The target is a DUF4442 domain-containing protein, and the sequence shown may be only one domain of it: MSTPLLSLYHRLQRWPAGTWLFSRAVCFKAPYFASIAPRITRLEHGRCEGTLADRRRVRNHIGTVHAIAMCNLAELTAGLMVDASLPKGMRWIPKGMQVQYLAKARGTLQAVALPAQPIVAAAEGYALPVTVSVRDRAGTEVFSAVIDMWMSPAK
The binder is a minibinder of 74 residues, and the starting design reads: QDEEEKRRFLRFLQRAPLFMERFLRRRRRQARDFVRRLGGDNVDELLDFVDDIFDRLEQYVAVFFVFLYLLVEQ

Predicted starting complex, target first:
């Protein structure tokens, strides 16, 4: 049940700097996400957690974390979650994302990505909504997203 | 001989990345403190520049260790 991505995560997590190593490897393979300097703090079948540090580079002009930086984190954690959960012979693509900006975002933010239904192997394509909740240090949800993934057999 | 050398190298790979992560974090803090002491109209942009440099350093150093680990594991 382990994908190559999830296998790498588990192997690196046995080392003291595993979170750092894995997070930078992800950004090496997918450099667009590097702009938020993310840390992937948990990756398992059906769950990904990541953090975004509040620094000027990711802030809007009023000093809170930029909405698009949170979208970046949401897509990253959702994509990693699905990729880590991908049944053999399946592929995925994102089809859309709906977001809600629920509160001003300050401080380190934590995202949790979860599937809205089981991730399964199937002979035909199917929709998989992925929910992402982003919370501040106090536990207040500041952002939520639903990412519509399309799961299909790999050709 | 080659197996013992491989085991020594794996022990190095276990400890070195943590040392480097901490070292780079400390250096970043020191560089940022220096820029803040200099001050000036562009201090925020210079702090961003320091962060850009250290983000890139961390990226390359961490990937280097991952690459070495994967090579030894083969």
């Amino acid at each position: 049940m382990s994908t190559p991505l999830l296998s790498l995560y588990h192997r690196l997590q046995r080392w003291p700097a595993g979170t750092w190593l894995f997070s930078r490897a992800v950004c090496f393979k997918a450099p667009y996400f590097a702009s938020i300097a993310p840390r992937i703090t948990r990756l398992e079948h059906g769950r990904c957690e990541g953090t975004l540090a509040d620094r000027r580079r990711v802030r809007n002009h009023i000093g809170t974390v930029h909405a698009i930086a949170m979208c970046n984190l949401a897509e990253l954690t959702a994509g990693l979650m699905v990729d880590a959960s991908l049944p053999k012979g399946m592929r995925w693509i994102p089809k859309g994302m709906q977001v809600q900006y629920l509160a001003k975002a300050r401080g380190t933010l934590q995202a949790v990505a979860l599937p809205a239904q089981p991730i399964v192997a199937a002979a035909e394509g199917y929709a998989l909504p992925v929910t992402v909740s982003v919370r501040d240090r106090a536990g207040t949800e500041v952002f939520s997203a639903v990412i519509d993934m399309w799961m299909s057999p790999a050709k | 001989q080659d197996e013992e050398e491989k085991r020594r190298f794996l022990r190095f790979l276990q400890r070195a990345p943590l040392f480097m992560e901490r070292f780079l974090r400390r250096r970043r803090r020191q560089a940022r403190d220096f820029v803040r002491r200099l001050g000036g109209d562009n201090v925020d942009e210079l702090l961003d520049f320091v962060d850009d440099i250290f983000d890139r350093l961390e990226q390359y150093v961490a990937v280097f260790f991952v690459f070495l680990y994967l090579l030894v594991e083969q």

Two helices of the binder do the touching. On helix 1, Gln14, Pro17, Leu18 and Glu21 lie along the target's Trp15, Pro16, Trp20 and Leu21. On helix 2, a run of acids (Asp44, Glu45, Asp48, Asp52, Asp55) faces the target's Arg55, Arg56 and Arg57. Further along, Glu58, Gln59, Val61, Ala62, Val63 and Val66 meet the target's Trp20, Leu21, Arg24, Cys27 and Phe28. Near the end, Tyr69 reaches Leu12 and Trp15, and Glu73 forms a salt bridge with Arg11. One awkward spot is the binder's Arg28, which sits near the target's Arg55, positive beside positive.

Structures and outcomes alike are computed, not measured: each verdict on binding reflects how a structure prediction model scored the interface, and whether any design really binds is unknown. Every trial edits the current lead, which at first is the starting design.

Trial 1 combines L13G, Q14R and A62H. In the binder, Leu13 only grazes the target's Trp15, Gln14 rests against the same Trp15, and Ala62 sits among Trp20, Leu21 and Arg24. Is this version a better binder than the current lead?

Result: No, it is predicted to be a far poorer one, and the current lead stays. The model finds no arrangement it trusts, so there are no new contacts to read. Histidine is much bulkier than alanine and may crowd position 62, but the three edits cannot be separated.

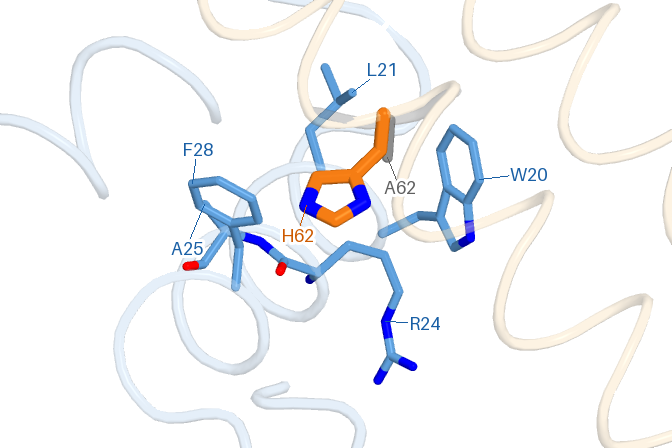
A62H in close-up, with the old side chain gray, the new one orange and the target's Trp20, Leu21, Arg24, Ala25 and Phe28 blue. Each close-up shows one of several predicted models, with close polar atoms joined by dashes; only those that persist from model to model count as bonds in the text.

Trial 2 combines E21Y, D48R and V63L. The binder's Glu21 lies on the target's Trp20, Asp48 forms a salt bridge with Arg56, and Val63 rests on Phe28. Claim: this variant and the current lead bind the target about equally. True or false?

Result: False; the variant is predicted to bind far worse, and its edits are dropped. Tyr21 still meets Trp20 and Leu63 still meets Phe28, but the new Arg48 merely brushes the target's Arg57. The binder's Glu45 also loses its salt bridge with Arg56. A likely contributor is charge: D48R puts a positive side chain where the target is already positive.

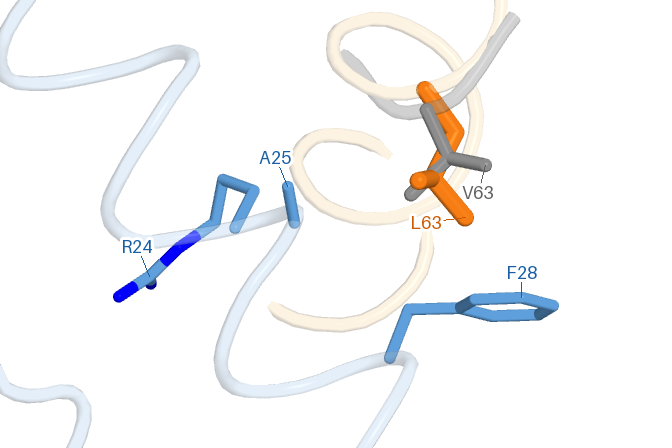
V63L in close-up, with the target's Arg24, Ala25 and Phe28.

Trial 3 makes one edit, L10M, on helix 1, where the binder's Leu10 only skims the target's Trp15. Suppose it were introduced into the binder. What would happen to its binding?

Result: Probably little change at all, by the model's estimate, so the current lead keeps Leu10. Met10 does rest more fully against Trp15, and the binder's Val66 picks up the target's Leu12. The contacts do not explain why this extra touching brings no predicted gain.

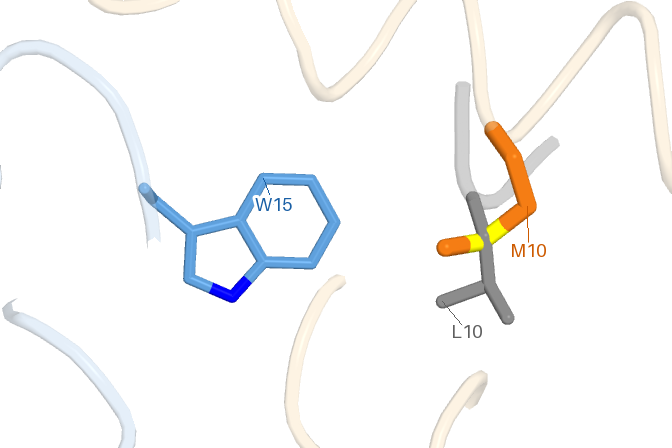
L10M in close-up, with the target's Trp15.

Trial 4 combines P17Y, V63F and V66I. The binder's Pro17 and Val66 both sit on the target's Leu21, and Val63 sits on Phe28. Would these edits be a step backward for this binder?

Result: Yes, binding is predicted to worsen greatly, and the current lead is unchanged. The new side chains do make contacts: Tyr17 with Trp15 and Leu21, Phe63 with Cys27 and Phe28, Ile66 with Leu21, Arg24 and Ala25. Yet the whole binder settles in a shifted position, where its Glu21 leaves Trp20 and its Asp48 trades Arg56 for Arg59. All three replacements are larger, so together they may push the helices out of place.

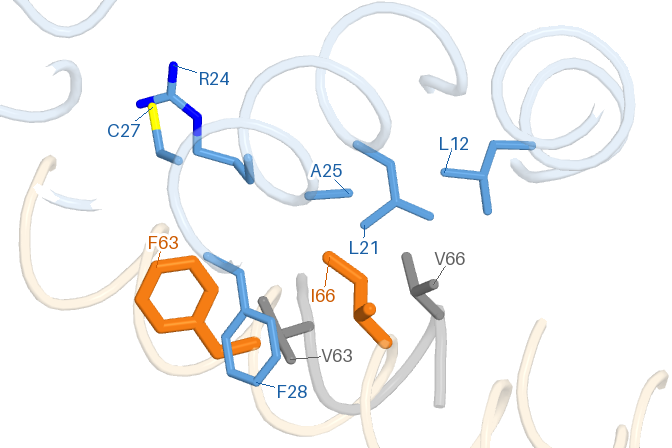
V66I and V63F in close-up, with the target's Leu12, Leu21, Arg24, Ala25, Cys27 and Phe28.

Trial 5 combines L24H, R28W and D55R. The binder's Leu24 just grazes the target's Trp20, Arg28 sits near the like-charged Arg55, and Asp55 forms a salt bridge with that same Arg55. Is this version a better binder than the current lead?

Result: No, the prediction is a much poorer binder, and none of the edits is kept. His24 and Trp28 hold no steady contact with the target. The binder's new Arg55 now faces the target's Arg55, and swapping attraction for repulsion there probably hurts, though the other two edits may share the blame.

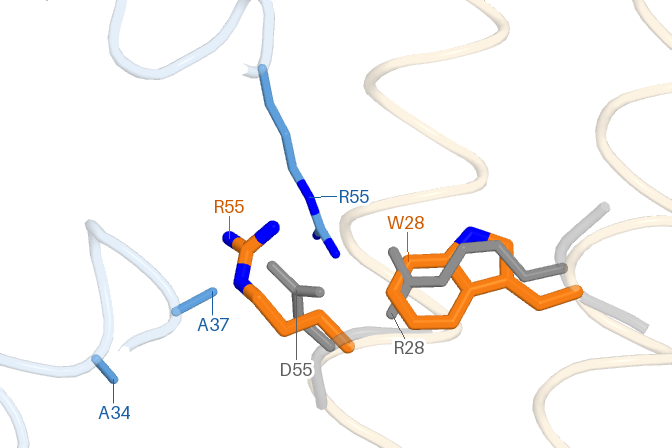
D55R and R28W in close-up, with the target's Ala34, Ala37 and Arg55.

Trial 6 combines P17A, E21L and V63A. The binder's Pro17 touches the target's Leu21, Glu21 lies on Trp20, and Val63 on Phe28. Claim: this variant and the current lead bind about equally. True or false?

Result: False; the variant is predicted to bind better, and all three edits join the current lead. Ala17 now touches Trp15 as well as Leu21, while Leu21 and Ala63 of the binder keep their predecessors' partners. Glu58 reaches Arg24 and Tyr60 reaches Phe28, although Glu73 loses its salt bridge with Arg11. Leucine, being nonpolar, probably suits the face of Trp20 better than a charged glutamate, but no edit is tested alone.

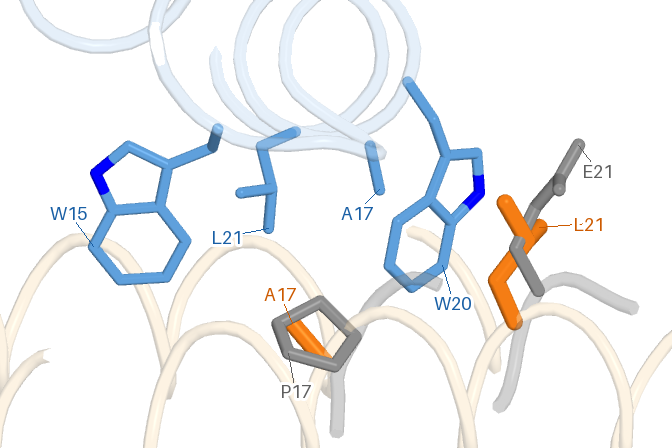
P17A and E21L in close-up, with the target's Trp15, Ala17, Trp20 and Leu21.

Trial 7 combines Y60F, L70F and E73S, all on helix 2. The binder's Tyr60 rests on the target's Phe28, Leu70 lightly touches Leu8 and Arg11, and Glu73 lightly touches Arg11. Suppose these edits were introduced. What would happen to binding?

Result: It would probably weaken a great deal, according to the model, so the current lead stands. Phe70 gains a firmer hold on Leu8, but Phe60 only skims Phe28 and Ser73 has no steady partner. The binder's Tyr69 also loses Leu12. These are modest shifts, and they do not account for so large a predicted drop.

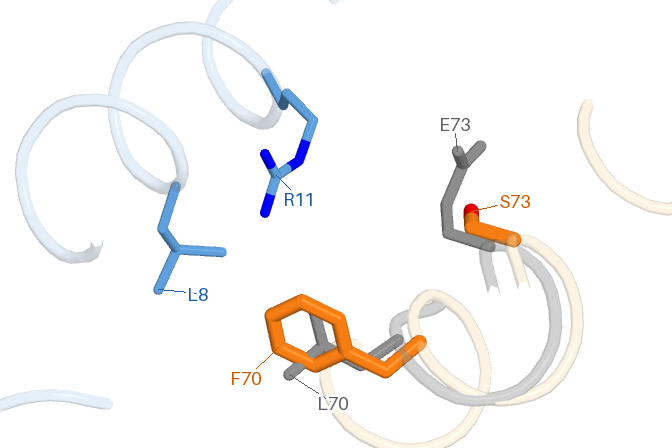
L70F and E73S in close-up, with the target's Leu8 and Arg11.

Trial 8 combines D52N, E58M and A63M. The binder's Asp52 forms a salt bridge with the target's Arg57, Glu58 hydrogen-bonds to Trp20 and also lies against Arg24, and Ala63 touches Phe28. Would these edits be a step backward?

Result: Yes, a large one by prediction, and they are not carried forward. Asn52 keeps a hydrogen bond to Arg57 but not the charge. Met58 stays on Trp20 without the hydrogen bond or the contact with Arg24, and Met63 spreads over Arg24, Ala25 and Phe28. Losing negative charge beside an arginine is a plausible part of the cause.

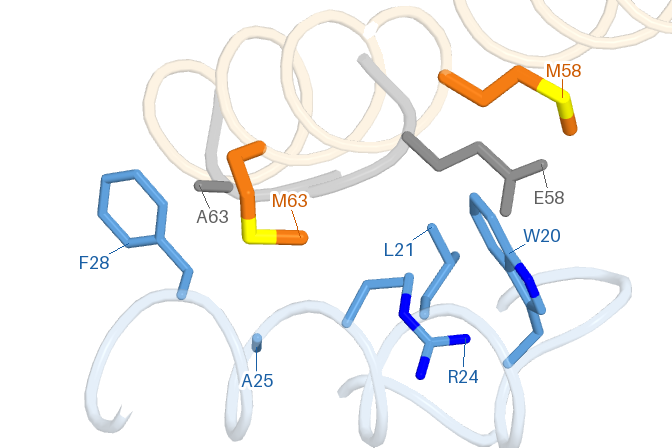
A63M and E58M in close-up, with the target's Trp20, Leu21, Arg24, Ala25 and Phe28.

Trial 9 combines L18A, D48S and E73V. The binder's Leu18 covers the target's Pro16. Asp48 forms a salt bridge with Arg56, and its backbone hydrogen-bonds to Arg57. Glu73 scarcely meets Arg11. Is this version a better binder than the current lead?

Result: No, it is expected to be far poorer, and the current lead remains. The model cannot place this version reliably on the target, so its contacts go unread. Serine carries no charge to pair with Arg56, which may matter most here, but the trial cannot show that.

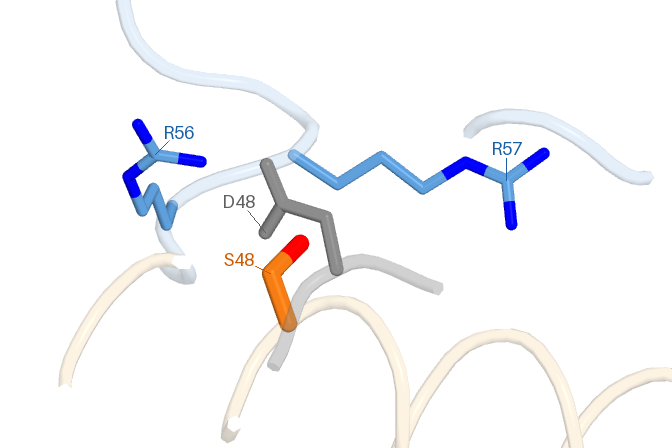
D48S in close-up, with the target's Arg56 and Arg57.

Trial 10 combines D52E, E58L and Y69R. The binder's Asp52 pairs with the target's Arg57, Glu58 hydrogen-bonds to Trp20, and Tyr69 nestles against Arg11, Leu12 and Trp15. Claim: this variant and the current lead bind about equally. True or false?

Result: False; the variant is predicted to bind much worse, and its edits are discarded. Again no dependable arrangement emerges. Y69R brings a positive charge close to the target's Arg11, a likely source of repulsion, though its share of the loss is unknown.

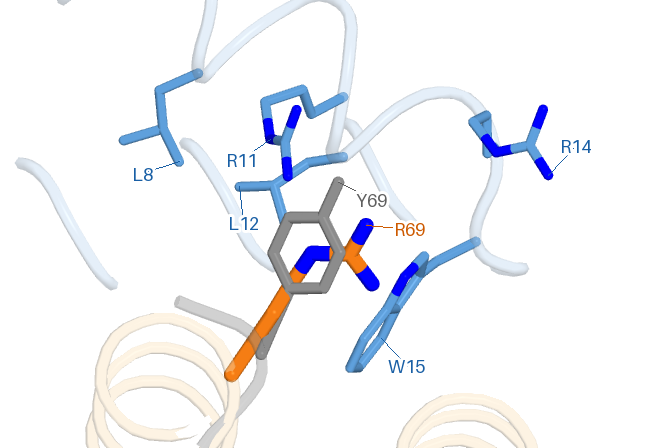
Y69R in close-up, with the target's Leu8, Arg11, Leu12, Arg14 and Trp15.

Trial 11 combines Q59G, Y69F and L70D. The binder's Gln59 sits on the target's Cys27, Tyr69 on Arg11, Leu12 and Trp15, and Leu70 only brushes Leu8 and Arg11. Suppose these edits were introduced. What would happen to binding?

Result: It would likely weaken severely, the model predicts, so the current lead holds. Asp70 does form a salt bridge with Arg11, and Phe69 keeps Leu12 and Trp15 while adding Leu21. But Gly59 hardly meets Arg24 and Phe28, and on helix 1 Leu13 and Ala17 come away from the target. Glycine has no side chain to fill the space by Cys27, which may be one weakness.

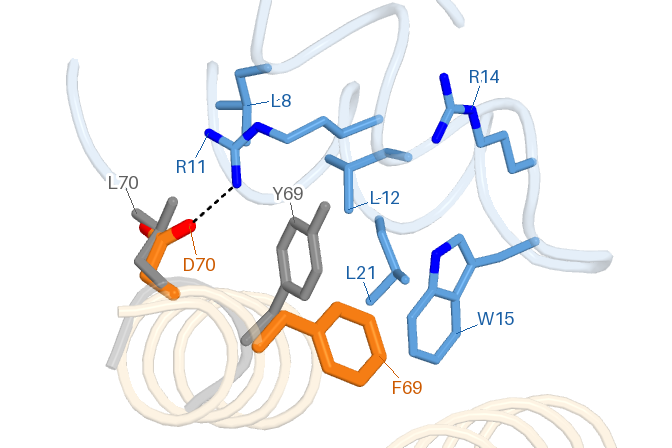
Y69F and L70D in close-up, with the target's Leu8, Arg11, Leu12, Arg14, Trp15 and Leu21.

Trial 12 makes a single edit, Q14E. The binder's Gln14 lies against the target's Trp15 and Pro16. Would Q14E be a step backward for this binder?

Result: No, a step forward by prediction, and Glu14 joins the current lead. It touches the same two residues. Elsewhere in the binder, Leu24 settles on Trp20 and Phe65 on Leu21, while Ala17 gives up Trp15. With nothing else changed, the gain belongs to this edit. A negative charge may simply suit a target surface rich in arginine, though no new salt bridge appears.

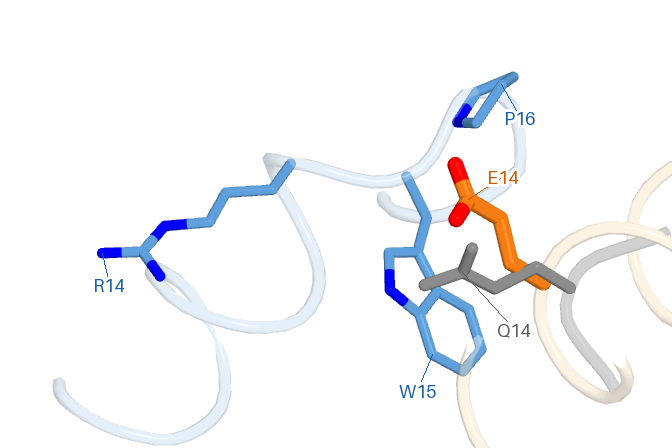
Q14E in close-up, with the target's Arg14, Trp15 and Pro16.

Trial 13 combines L24D, A62P and E73D. The binder's Leu24 rests on the target's Trp20, Ala62 on Leu21 and Arg24, and Glu73 has no steady contact. Is this version a better binder than the current lead?

Result: No, a far poorer one is predicted, and the current lead is kept. The model offers no trustworthy placement. Proline tends to disrupt the middle of a helix, so A62P is a reasonable suspect, but not a proven one.

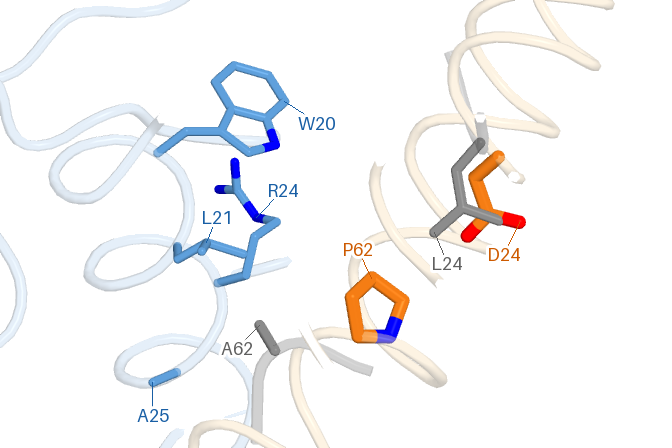
A62P and L24D in close-up, with the target's Trp20, Leu21, Arg24 and Ala25.

Trial 14 makes one edit, I53A, on helix 2. The binder's Ile53 has no steady contact with the target. Claim: this variant and the current lead bind about equally. True or false?

Result: True, about equally, as far as the model can tell, and the current lead keeps Ile53. Ala53 touches nothing on the target either, which fits a position that takes no direct part in the interface.

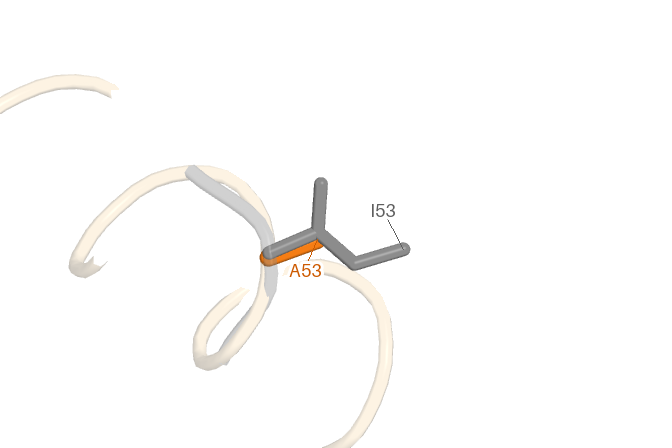
I53A in close-up, with no target residue close enough to be drawn.

Trial 15 combines E14D, D52Y and E58V. The binder's Glu14 lies on the target's Trp15 and Pro16, Asp52 forms a salt bridge with Arg57, and Glu58 hydrogen-bonds to Trp20 while resting on Arg24. Suppose these edits were introduced. What would happen to binding?

Result: It would probably weaken sharply, on the model's reckoning, and the edits are left out. No convincing arrangement is found. Tyrosine cannot replace the charge that Asp52 offers Arg57, one likely loss among three edits.

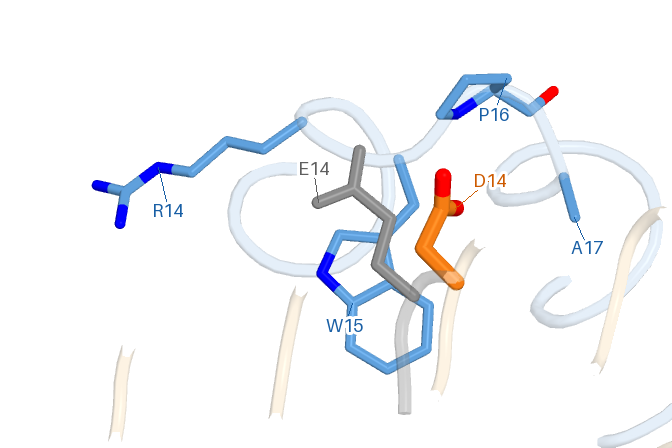
E14D in close-up, with the target's Arg14, Trp15, Pro16 and Ala17.

Trial 16 combines L10Y, E14L and E58I. The binder's Leu10 slightly touches the target's Trp15, Glu14 lies on Trp15 and Pro16, and Glu58 hydrogen-bonds to Trp20 and rests on Arg24. Would these edits be a step backward?

Result: Yes, binding is predicted to worsen greatly, and the current lead is untouched. Tyr10 finds no steady partner, Leu14 barely reaches Trp15, and Ile58 keeps Trp20 but not the hydrogen bond or Arg24. Gln59 does gain a hydrogen bond to the backbone of Arg24. Leucine and isoleucine lack glutamate's charge and polar group, a probable handicap at positions 14 and 58.

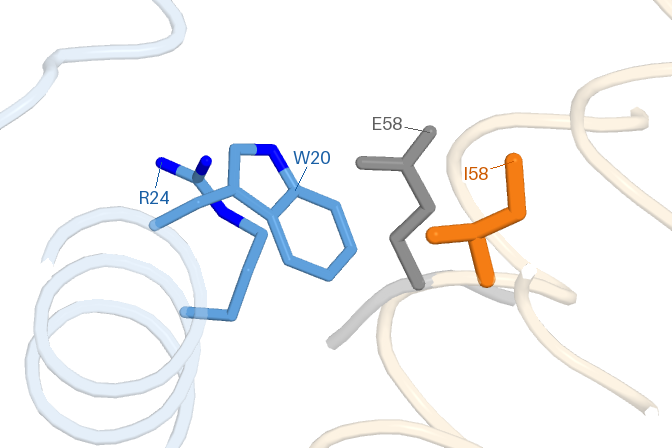
E58I in close-up, with the target's Trp20 and Arg24.

Trial 17 combines E14Q, A16G and E58D. Glu14 and Glu58 of the binder have the contacts just described, and Ala16 has none. E14Q restores the starting residue. Is this version a better binder than the current lead?

Result: No, a poorer binder is predicted, though the drop is not among the large ones, and the current lead stays. Gln14 keeps Trp15 but leaves Pro16. Asp58 still rests on Trp20 and Arg24 without the hydrogen bond, perhaps because aspartate is shorter than glutamate.

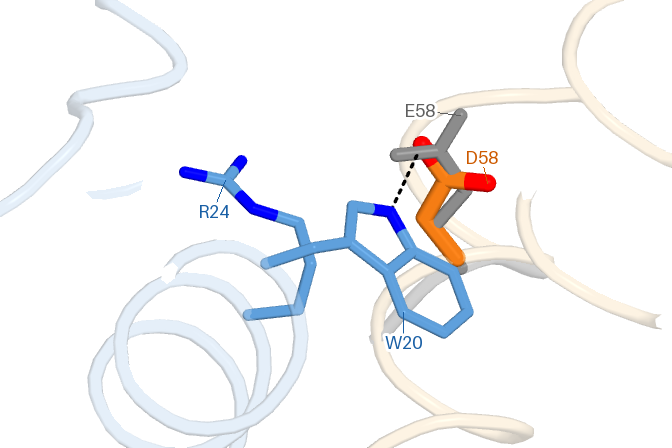
E58D in close-up, with the target's Trp20 and Arg24.

Trial 18 combines L18K, L21M and D55N. The binder's Leu18 covers the target's Pro16, Leu21 touches Ala17 and Trp20, and Asp55 forms a salt bridge with Arg55. Claim: this variant and the current lead bind about equally. True or false?

Result: False; the variant is predicted to bind far worse, and nothing is carried over. Lys18 and Met21 keep their predecessors' partners, but Asn55 only skims Ala37 and Arg55. Losing the negative charge at position 55 probably costs something.

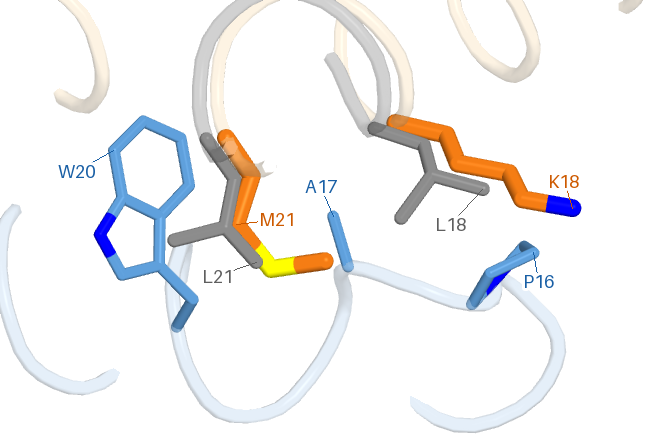
L21M and L18K in close-up, with the target's Pro16, Ala17 and Trp20.

Trial 19 combines Q59I, V72A and E73I. The binder's Gln59 touches the target's Cys27, while Val72 and Glu73 have no steady contact. Suppose these edits were introduced. What would happen to binding?

Result: It would likely improve, the model predicts, and all three edits enter the current lead. Ile59 covers both Cys27 and Phe28, Ile73 lightly touches Arg11, and Ala72 stays clear of the target. Nonpolar isoleucine probably suits the Cys27 and Phe28 patch better than polar glutamine, but the edits are not separated.

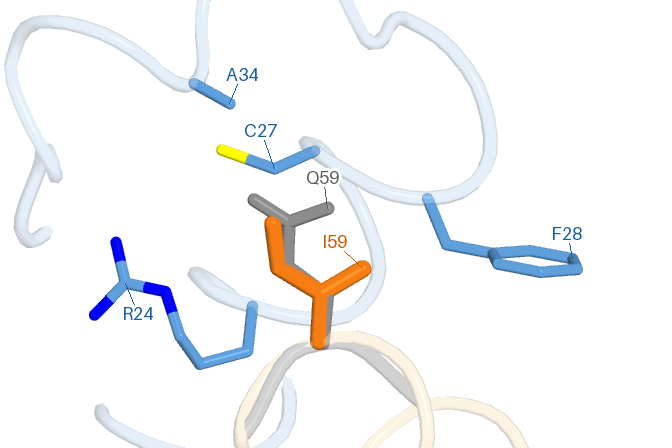
Q59I in close-up, with the target's Arg24, Cys27, Phe28 and Ala34.

That version is the overall best, predicted to bind far better than the start. It carries Q14E, P17A, E21L, Q59I, V63A, V72A and E73I: QDEEEKRRFLRFLERAALFMLRFLRRRRRQARDFVRRLGGDNVDELLDFVDDIFDRLEIYVAAFFVFLYLLAIQ

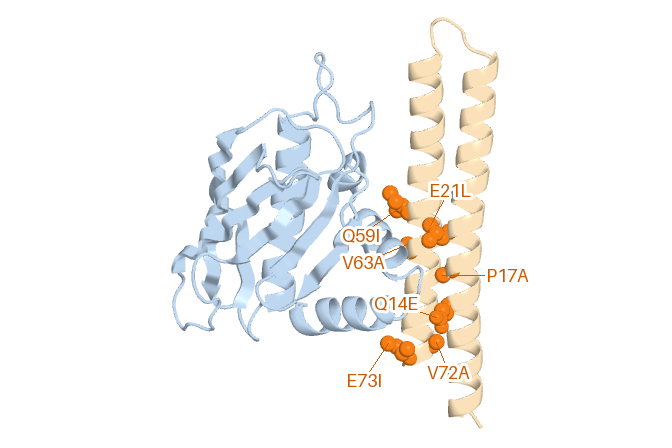
The whole final complex, with the target pale blue, the binder pale orange and the side chains that differ from the start shown as orange spheres.

What does this target want from a binder? The predictions favor acids on helix 2 facing the target's Arg55, Arg56 and Arg57. In the final design Asp44, Glu45, Asp48, Asp52 and Asp55 all form salt bridges there. Every set that replaces Asp48, Asp52 or Asp55 fares far worse, even one with D52E, which keeps the charge, so the blame stays shared.

Glu58 looks worth keeping for its hydrogen bond to Trp20 and its contact with Arg24: all five replacements tried sit in losing sets. Glu14 has the clearest support, since Q14E improves the prediction alone.

Around Trp20, Leu21, Cys27 and Phe28, the predictions favor nonpolar side chains of fitting size: Leu21 and Leu24 on helix 1, Ile59 on helix 2, and small alanines at 17, 62 and 63. Larger residues at 17 and 63, and histidine or proline at 62, appear only in losing sets. Leu18 on Pro16 and Tyr69 near Arg11 and Trp15 also seem best left alone, on similarly mixed evidence.

The main thing to avoid is positive charge facing the arginines. The binder's Arg28 still sits near Arg55, and the one set replacing it, with tryptophan, does not settle whether another residue would help. Position 53 tolerates alanine and position 10 tolerates methionine, while the separate effects of V72A and E73I remain unknown.